The target is the CRISPR-associated protein Csx3 from an unclassified Acaryochloris, with this sequence: MTTFRLDLQESLLTVHYDPNLPAENDQIVKDVTQQLAQISKQGLLIGGELLKITGKQTIPLSYVIAHHVGHLYGAIAVFDPKLQRYVVAITHSPNYLLGDCLP

The starting design is a 65-residue minibinder: VNSSDFKSLPLRAAYLMLRNQGYEFRSEEEAYEGAYEQLREDFPQLSEEEVREKAREFARIYMRR

The two are predicted to dock like this:
């Protein structure tokens, strides 16, 4: 059982937060790194044009995810709950500019 | 202030999440509002009165009275 659980469905990575299991960032990073390794072994990180990431995250957690997936997709966009949009944070594609807001 | 200053689970979870996202409050009012929003989001089973009471407690602890 971990504070953060990752779920990847096609091109959407959802980060699930359990507030009943509060933890420090060092343990959070270790747990998420192990989960990303499992997702990779399952062949679920198939790449593509765009990966959308949503769900509550911590600052170090977001870096761990970005490091693991940032080179696998043409762009990475992260959900901002105040904007209600996905904001492009990483891009290797001319179709997406940093800061673009996507539905 | 640190996570051990918050004895109840909802307050400790709120503190850790806010700190882990980089929030820093400079007044009791800011700390109250931050904790209120976090508690409402993460503990929807708590009543409005319970959330307000916990947010006030959070703010007092956070500001180091």
């Amino acid at each position: 059982m971990t504070t953060f659980r990752l779920d990847l469905q096609e091109s959407l990575l959802t980060v699930h937060y359990d507030p009943n299991l509060p933890a420090e960032n060092d343990q959070i990073v270790k747990d998420v790194t192990q989960q990303l390794a499992q997702i990779s072994k399952q062949g679920l990180l198939i790449g593509g044009e765009l990966l959308k990431i949503t769900g509550k995250q911590t600052i170090p957690l977001s870096y761990v995810i970005a490091h693991h997936v940032g080179h696998l997709y043409g762009a990475i966009a992260v959900f901002d709950p105040k904007l209600q949009r996905y904001v492009v944070a990483i891009t290797h594609s001319p179709n997406y500019l940093l800061g673009d807001c996507l539905p | 202030v640190n996570s051990s200053d918050f004895k109840s689970l909802p307050l400790r979870a709120a503190y850790l999440m806010l700190r882990n996202q980089g929030y820093e409050f400079r007044s009791e009012e800011e700390a109250y509002e931050g904790a209120y929003e976090q508690l409402r989001e993460d503990f929807p089973q708590l009543s409005e009165e319970e959330v307000r009471e916990k947010a006030r407690e959070f703010a007092r602890i956070y500001m180091r009275r």

Every structure here, and every gain, loss or tie in binding, comes from computation rather than measurement.

The binder's first helix lies along the target's loops. Its L9, A13 and L16 rest on the stretch from target N20 to A23, while M17 reaches target F4, Y17 and K56 through T58. Binder R19 pairs with target E24, binder N20 hydrogen-bonds to target N25 and the I59 backbone, and binder Q21 to the target's Q57 backbone. From the second helix, E41 and D42 form salt bridges with target K56, and D42 and the loop residue F43 sit against target P19. All substitutions are in the binder, each made on the best design so far, called the working design.

S3Q+L16V changes a loop serine that grazes target E24 and a leucine resting on target P22 and A23. Predicted binding is much weaker, and no reliable pose emerges. Valine is shorter and less suited to a helix, which may matter, though S3Q could share the blame.

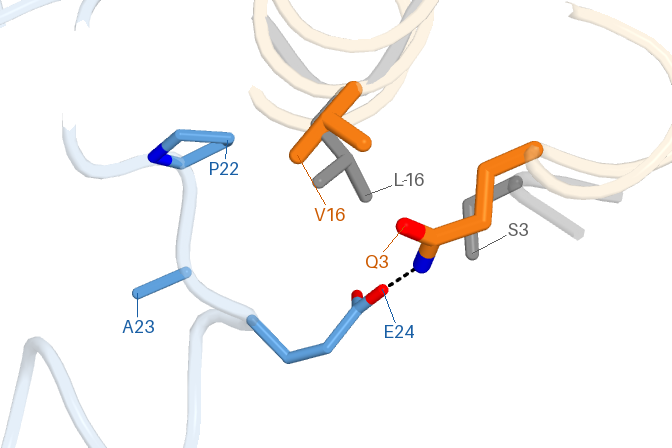
L16V and S3Q near target P22, A23 and E24, with old side chains gray, new ones orange and target residues blue. Dashes in these pictures mark polar contacts in a single prediction; the text goes by what most predictions agree on, which may be fewer bonds.

L9F+E41L replaces the leucine touching target N20 and a glutamate paired with target K56. Predicted binding weakens sharply, leaving the binder's placement uncertain. Leucine cannot form a salt bridge, so lost charge pairing is one plausible cause.

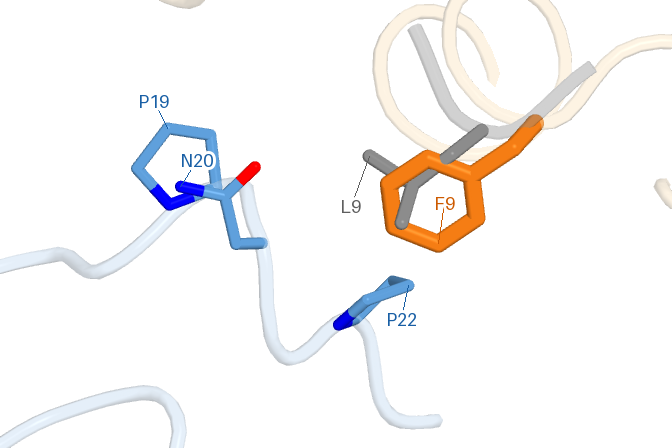
L9F beside target P19, N20 and P22.

In A13M+D42V, the alanine sits against target P22, and the aspartate touches target Y17 and P19 while pairing with K56. The result is far weaker predicted binding, without a dependable model of the complex. Methionine may crowd a space sized for a methyl group, and valine removes a charge.

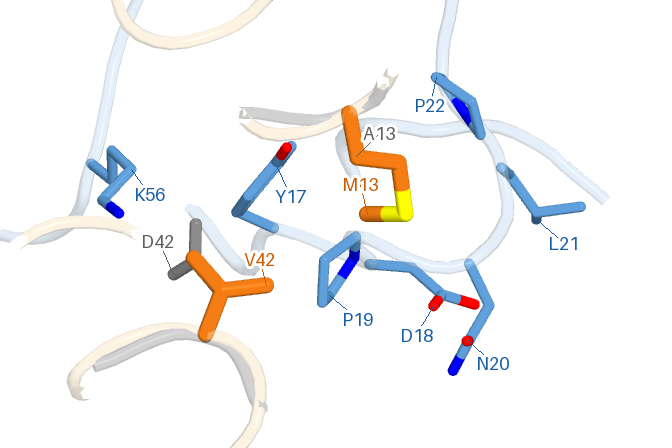
D42V and A13M overlaid on the starting pose, near target Y17, P19, P22 and K56.

M17H+D42W alters that aspartate along with the methionine lying between target F4, Y17 and the K56 loop. Predicted binding is again much weaker, and the pose is unresolved. A rigid, polar histidine probably imitates flexible methionine poorly, while tryptophan brings bulk and no charge.

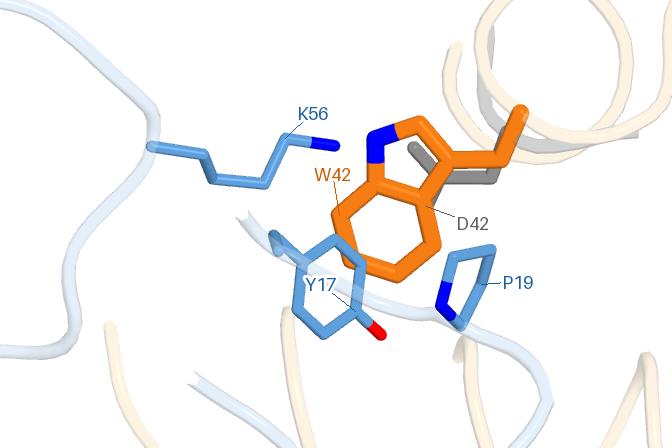
D42W overlaid on the starting pose, with target Y17, P19 and K56.

R12K+R19Y exchanges two first-helix arginines, one skimming target P22 and the other paired with target E24. Predicted binding is weaker. Neither new residue keeps a stable contact, and binder M17 loses target T58, although binder E41 settles against target K56. Which of these shifts matters is unclear.

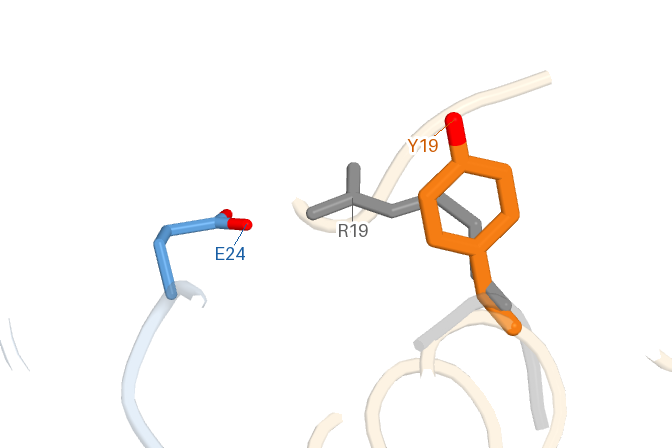
R19Y and target E24.

M17S+R19V shortens both the methionine reaching target F4 and Y17 and the arginine facing target E24. With this pair, predicted binding is far weaker and no trustworthy pose is found. Serine would likely leave the methionine's hydrophobic space unfilled, but valine's share is unknown.

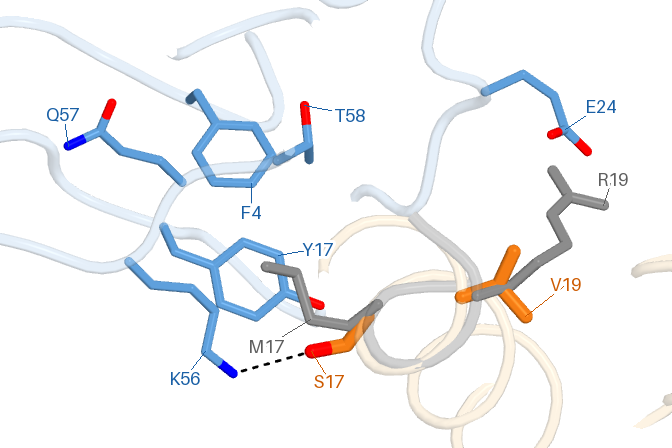
M17S and R19V with target F4, Y17, E24 and K56 through T58.

N20W+D42V replaces the binder asparagine bonded to target N25 and packed against T58, plus the aspartate paired with target K56. Predicted binding becomes much weaker, and the binder cannot be placed with confidence. Both substitutions put hydrophobic groups where polar ones had specific partners, a likely cost.

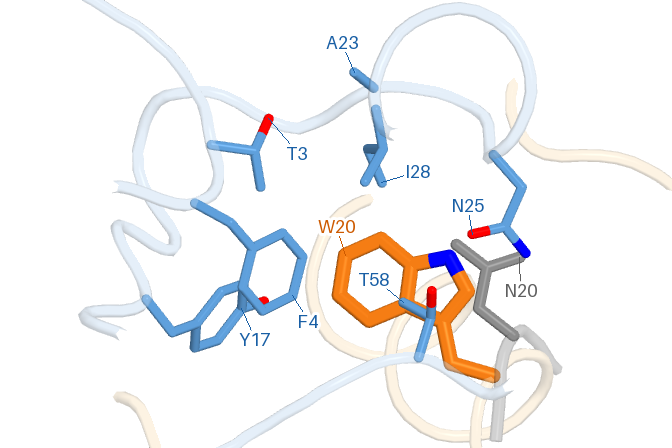
N20W among target F4, Y17, A23, N25, I28 and T58.

L9K+Q38M changes the leucine on target N20 and a second-helix glutamine at the fringe of target K56. This variant has weaker predicted binding. The lysine hydrogen-bonds to the target's N20 backbone and lies against N20 and P22, while the methionine only brushes K56. These contacts do not explain the decline, though exposed hydrogen bonds often gain little because water competes for them.

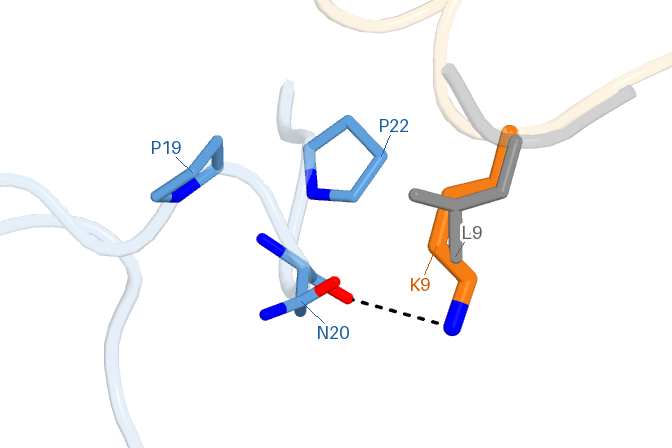
L9K with target P19, N20 and P22.

Q38E+F43W changes the same glutamine near target K56 and the phenylalanine resting on target P19. Predicted binding is stronger, and this becomes the working design. E38 forms a salt bridge with target K56, and W43 covers target N20 as well as P19. Binder L9 also gains target P22, and binder E41 packs against the lysine it pairs with. Better charge pairing, broader packing or both could account for the gain.

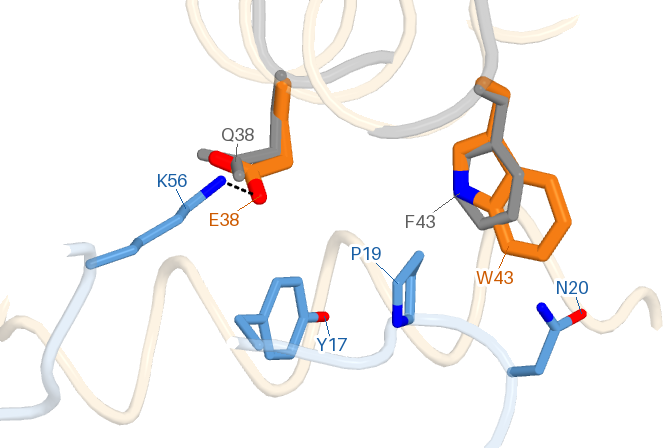
F43W and Q38E with target Y17, P19, N20 and K56.

On this new background, G22M+D42Y replaces a loop glycine just within reach of target I59 and the aspartate on target Y17, P19 and K56. Predicted binding is much weaker. M22 packs against target I59 and P60, and Y42 still touches the aspartate's neighbors, but the salt bridges from binder positions 41 and 42 both vanish. The added packing apparently cannot offset this, and losing glycine may also strain the loop.

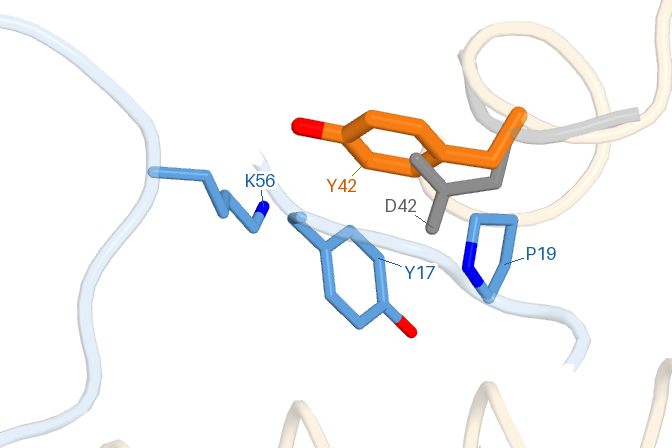
D42Y against target Y17, P19 and K56.

N20F+D42N alters the binder asparagine, here bonded to target N25 and the A23 backbone, and the aspartate paired with target K56. Far weaker predicted binding follows. F20 keeps the backbone bond to target I59 and packs against E24, N25, I28 and T58, but the side-chain hydrogen bonds are gone. N42 retains target Y17 and P19 without the salt bridge. Binder A13 and E41 also lose packing. Filling the space seems a poor substitute for matching its polar groups.

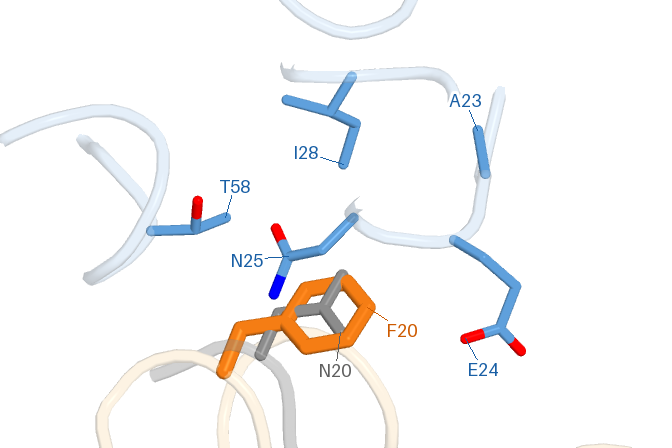
N20F among target A23, E24, N25, I28 and T58.

A13D+L16I changes two residues that lie on target P22, the leucine also touching A23. Predicted binding weakens greatly, with no settled pose. Aspartate would press a charge against a nonpolar proline ring, and isoleucine, branched near the backbone like valine, may fit poorly.

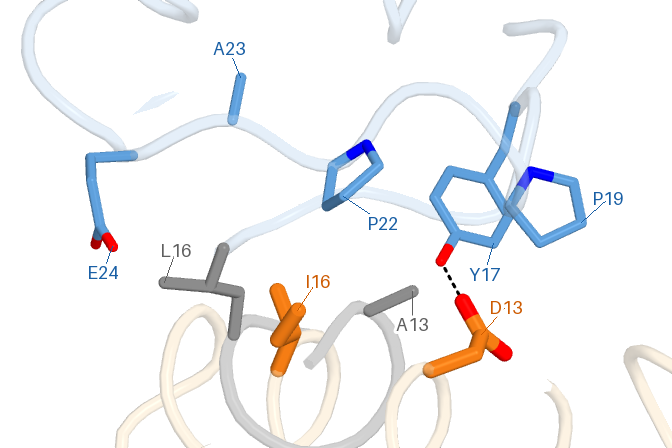
A13D and L16I near target P19, P22, A23 and E24.

L9M+M17W swaps the leucine now on target P22 and the methionine against target F4, Y17 and K56. Here predicted binding is much weaker, and the model offers no reliable placement. Tryptophan may be too large for the methionine's site, although its effect is not isolated.

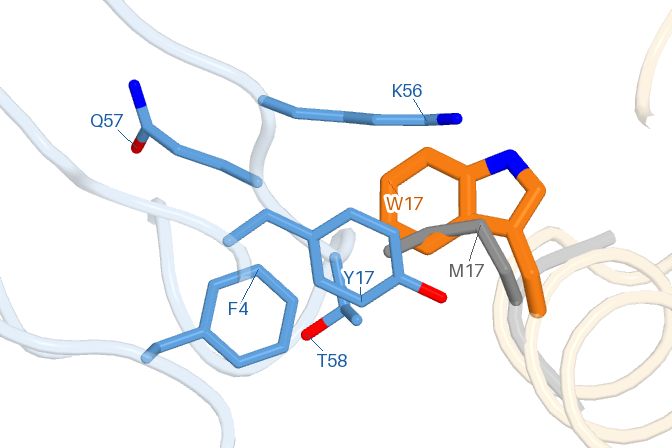
M17W with target F4, Y17 and K56 through T58.

L9Y+E41Y puts tyrosines in place of the leucine on target P22 and a glutamate paired with target K56. The pair gives far weaker predicted binding and an uncertain pose. As with L9F+E41L, either the ring at position 9 or the lost charge could be responsible.

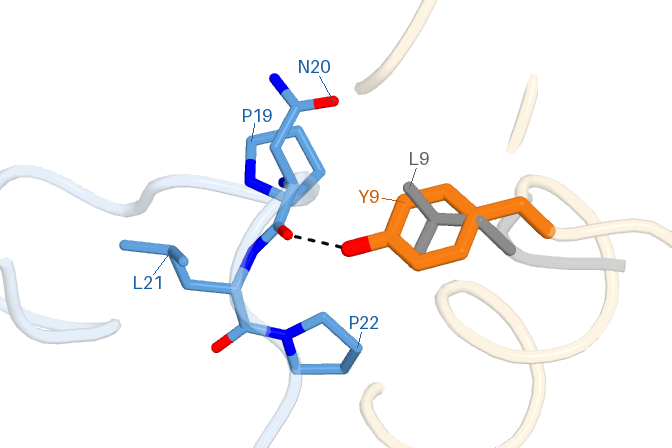
L9Y beside target P19 through P22.

W43F+M63F restores phenylalanine where tryptophan covers target P19 and N20, and changes a third-helix methionine with no lasting target contact. Predicted binding is essentially unchanged, so the working design stays. F43 touches only target P19, and F63 remains off the interface. Binder S3 gains a hydrogen bond to target E24 and binder L9 regains target N20, while binder E41 loses some packing. This suggests that Q38E supplied much of the earlier gain, provided M63F is not masking a loss.

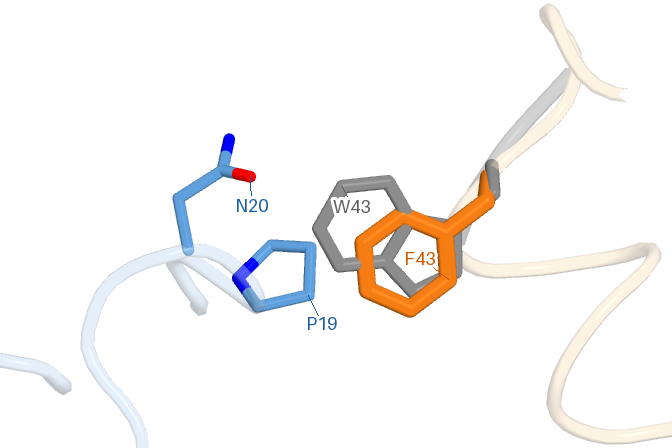
W43F with target P19 and N20.

N20F+D42I again replaces the binder asparagine bonded to target A23 and N25 and the aspartate paired with target K56. Predicted binding is much weaker, this time without a credible pose. Neither new side chain can supply those polar interactions, which is the likely reason.

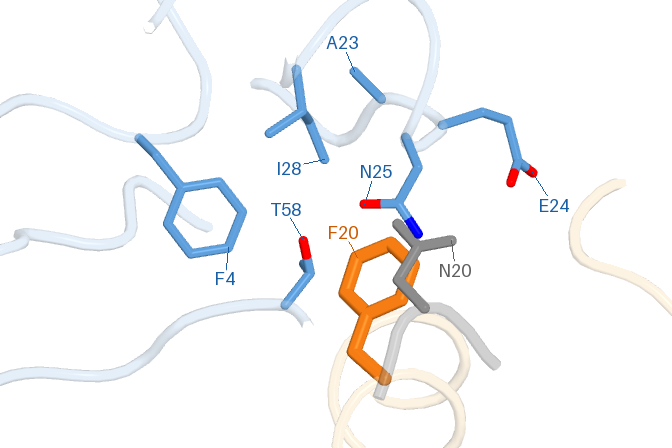
N20F near target F4, A23, E24, N25, I28 and T58.

R19Q+Y23F changes the arginine paired with target E24 and a loop tyrosine with no consistent target contact. Predicted binding is stronger, making this the working design. Q19 only grazes target E24 and F23 stays clear of the target, but binder L16 now packs against E24. The salt bridge thus appears dispensable. The new packing or an effect within the binder might help, but the contacts do not settle the cause.

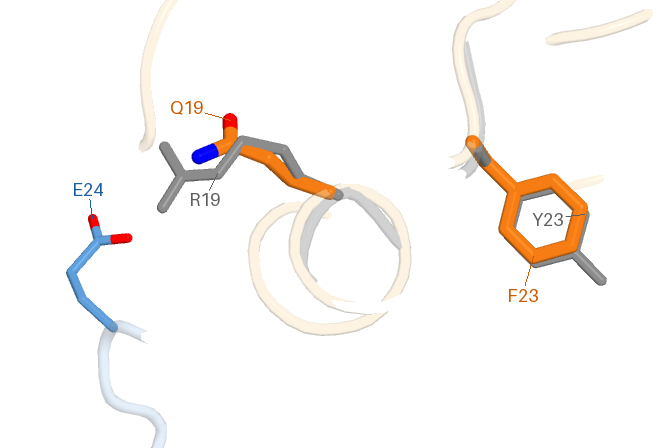
R19Q and Y23F with target E24.

The best design overall carries R19Q+Y23F+Q38E+F43W. Its predicted binding is much stronger than the starting design's, and its interface is modelled with confidence: VNSSDFKSLPLRAAYLMLQNQGFEFRSEEEAYEGAYEELREDWPQLSEEEVREKAREFARIYMRR

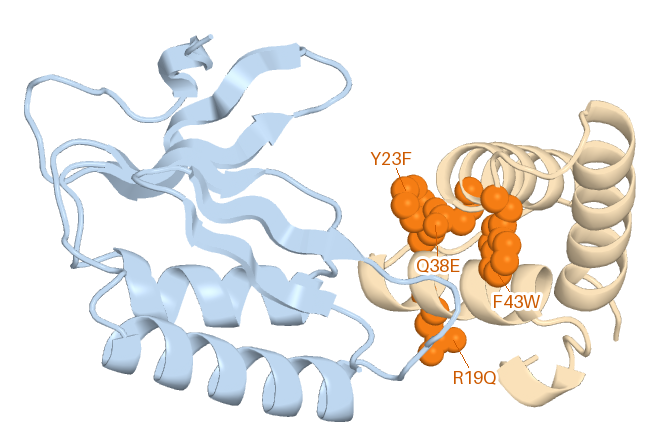
The final complex, with the target pale blue, the binder pale orange and side chains that differ from the start as orange spheres.

Because the substitutions came in pairs, what this target wants is inferred from patterns. The predictions favor acidic side chains at binder positions 38, 41 and 42 around target K56, and an aromatic ring, tryptophan or phenylalanine, at 43 over target P19. Along the first helix, they favor leucines at 9 and 16 flanking a small alanine at 13 over target P22, and a flexible methionine at 17 against target F4 and Y17. Asparagine at binder position 20 supplies hydrogen bonds to target A23 and N25, while glutamine at 21, never varied, holds the target's Q57 backbone. Position 19 needs no positive charge, at least with glutamine there and phenylalanine at 23.

The predictions argue against removing the charge at binder position 41 or 42, placing large rings at 9, 17 or 20, shrinking 17, adding bulk or charge at 13, or using valine or isoleucine at 16. Extra hydrophobic contact is not favored when it comes at the expense of the polar interactions with target K56 and N25.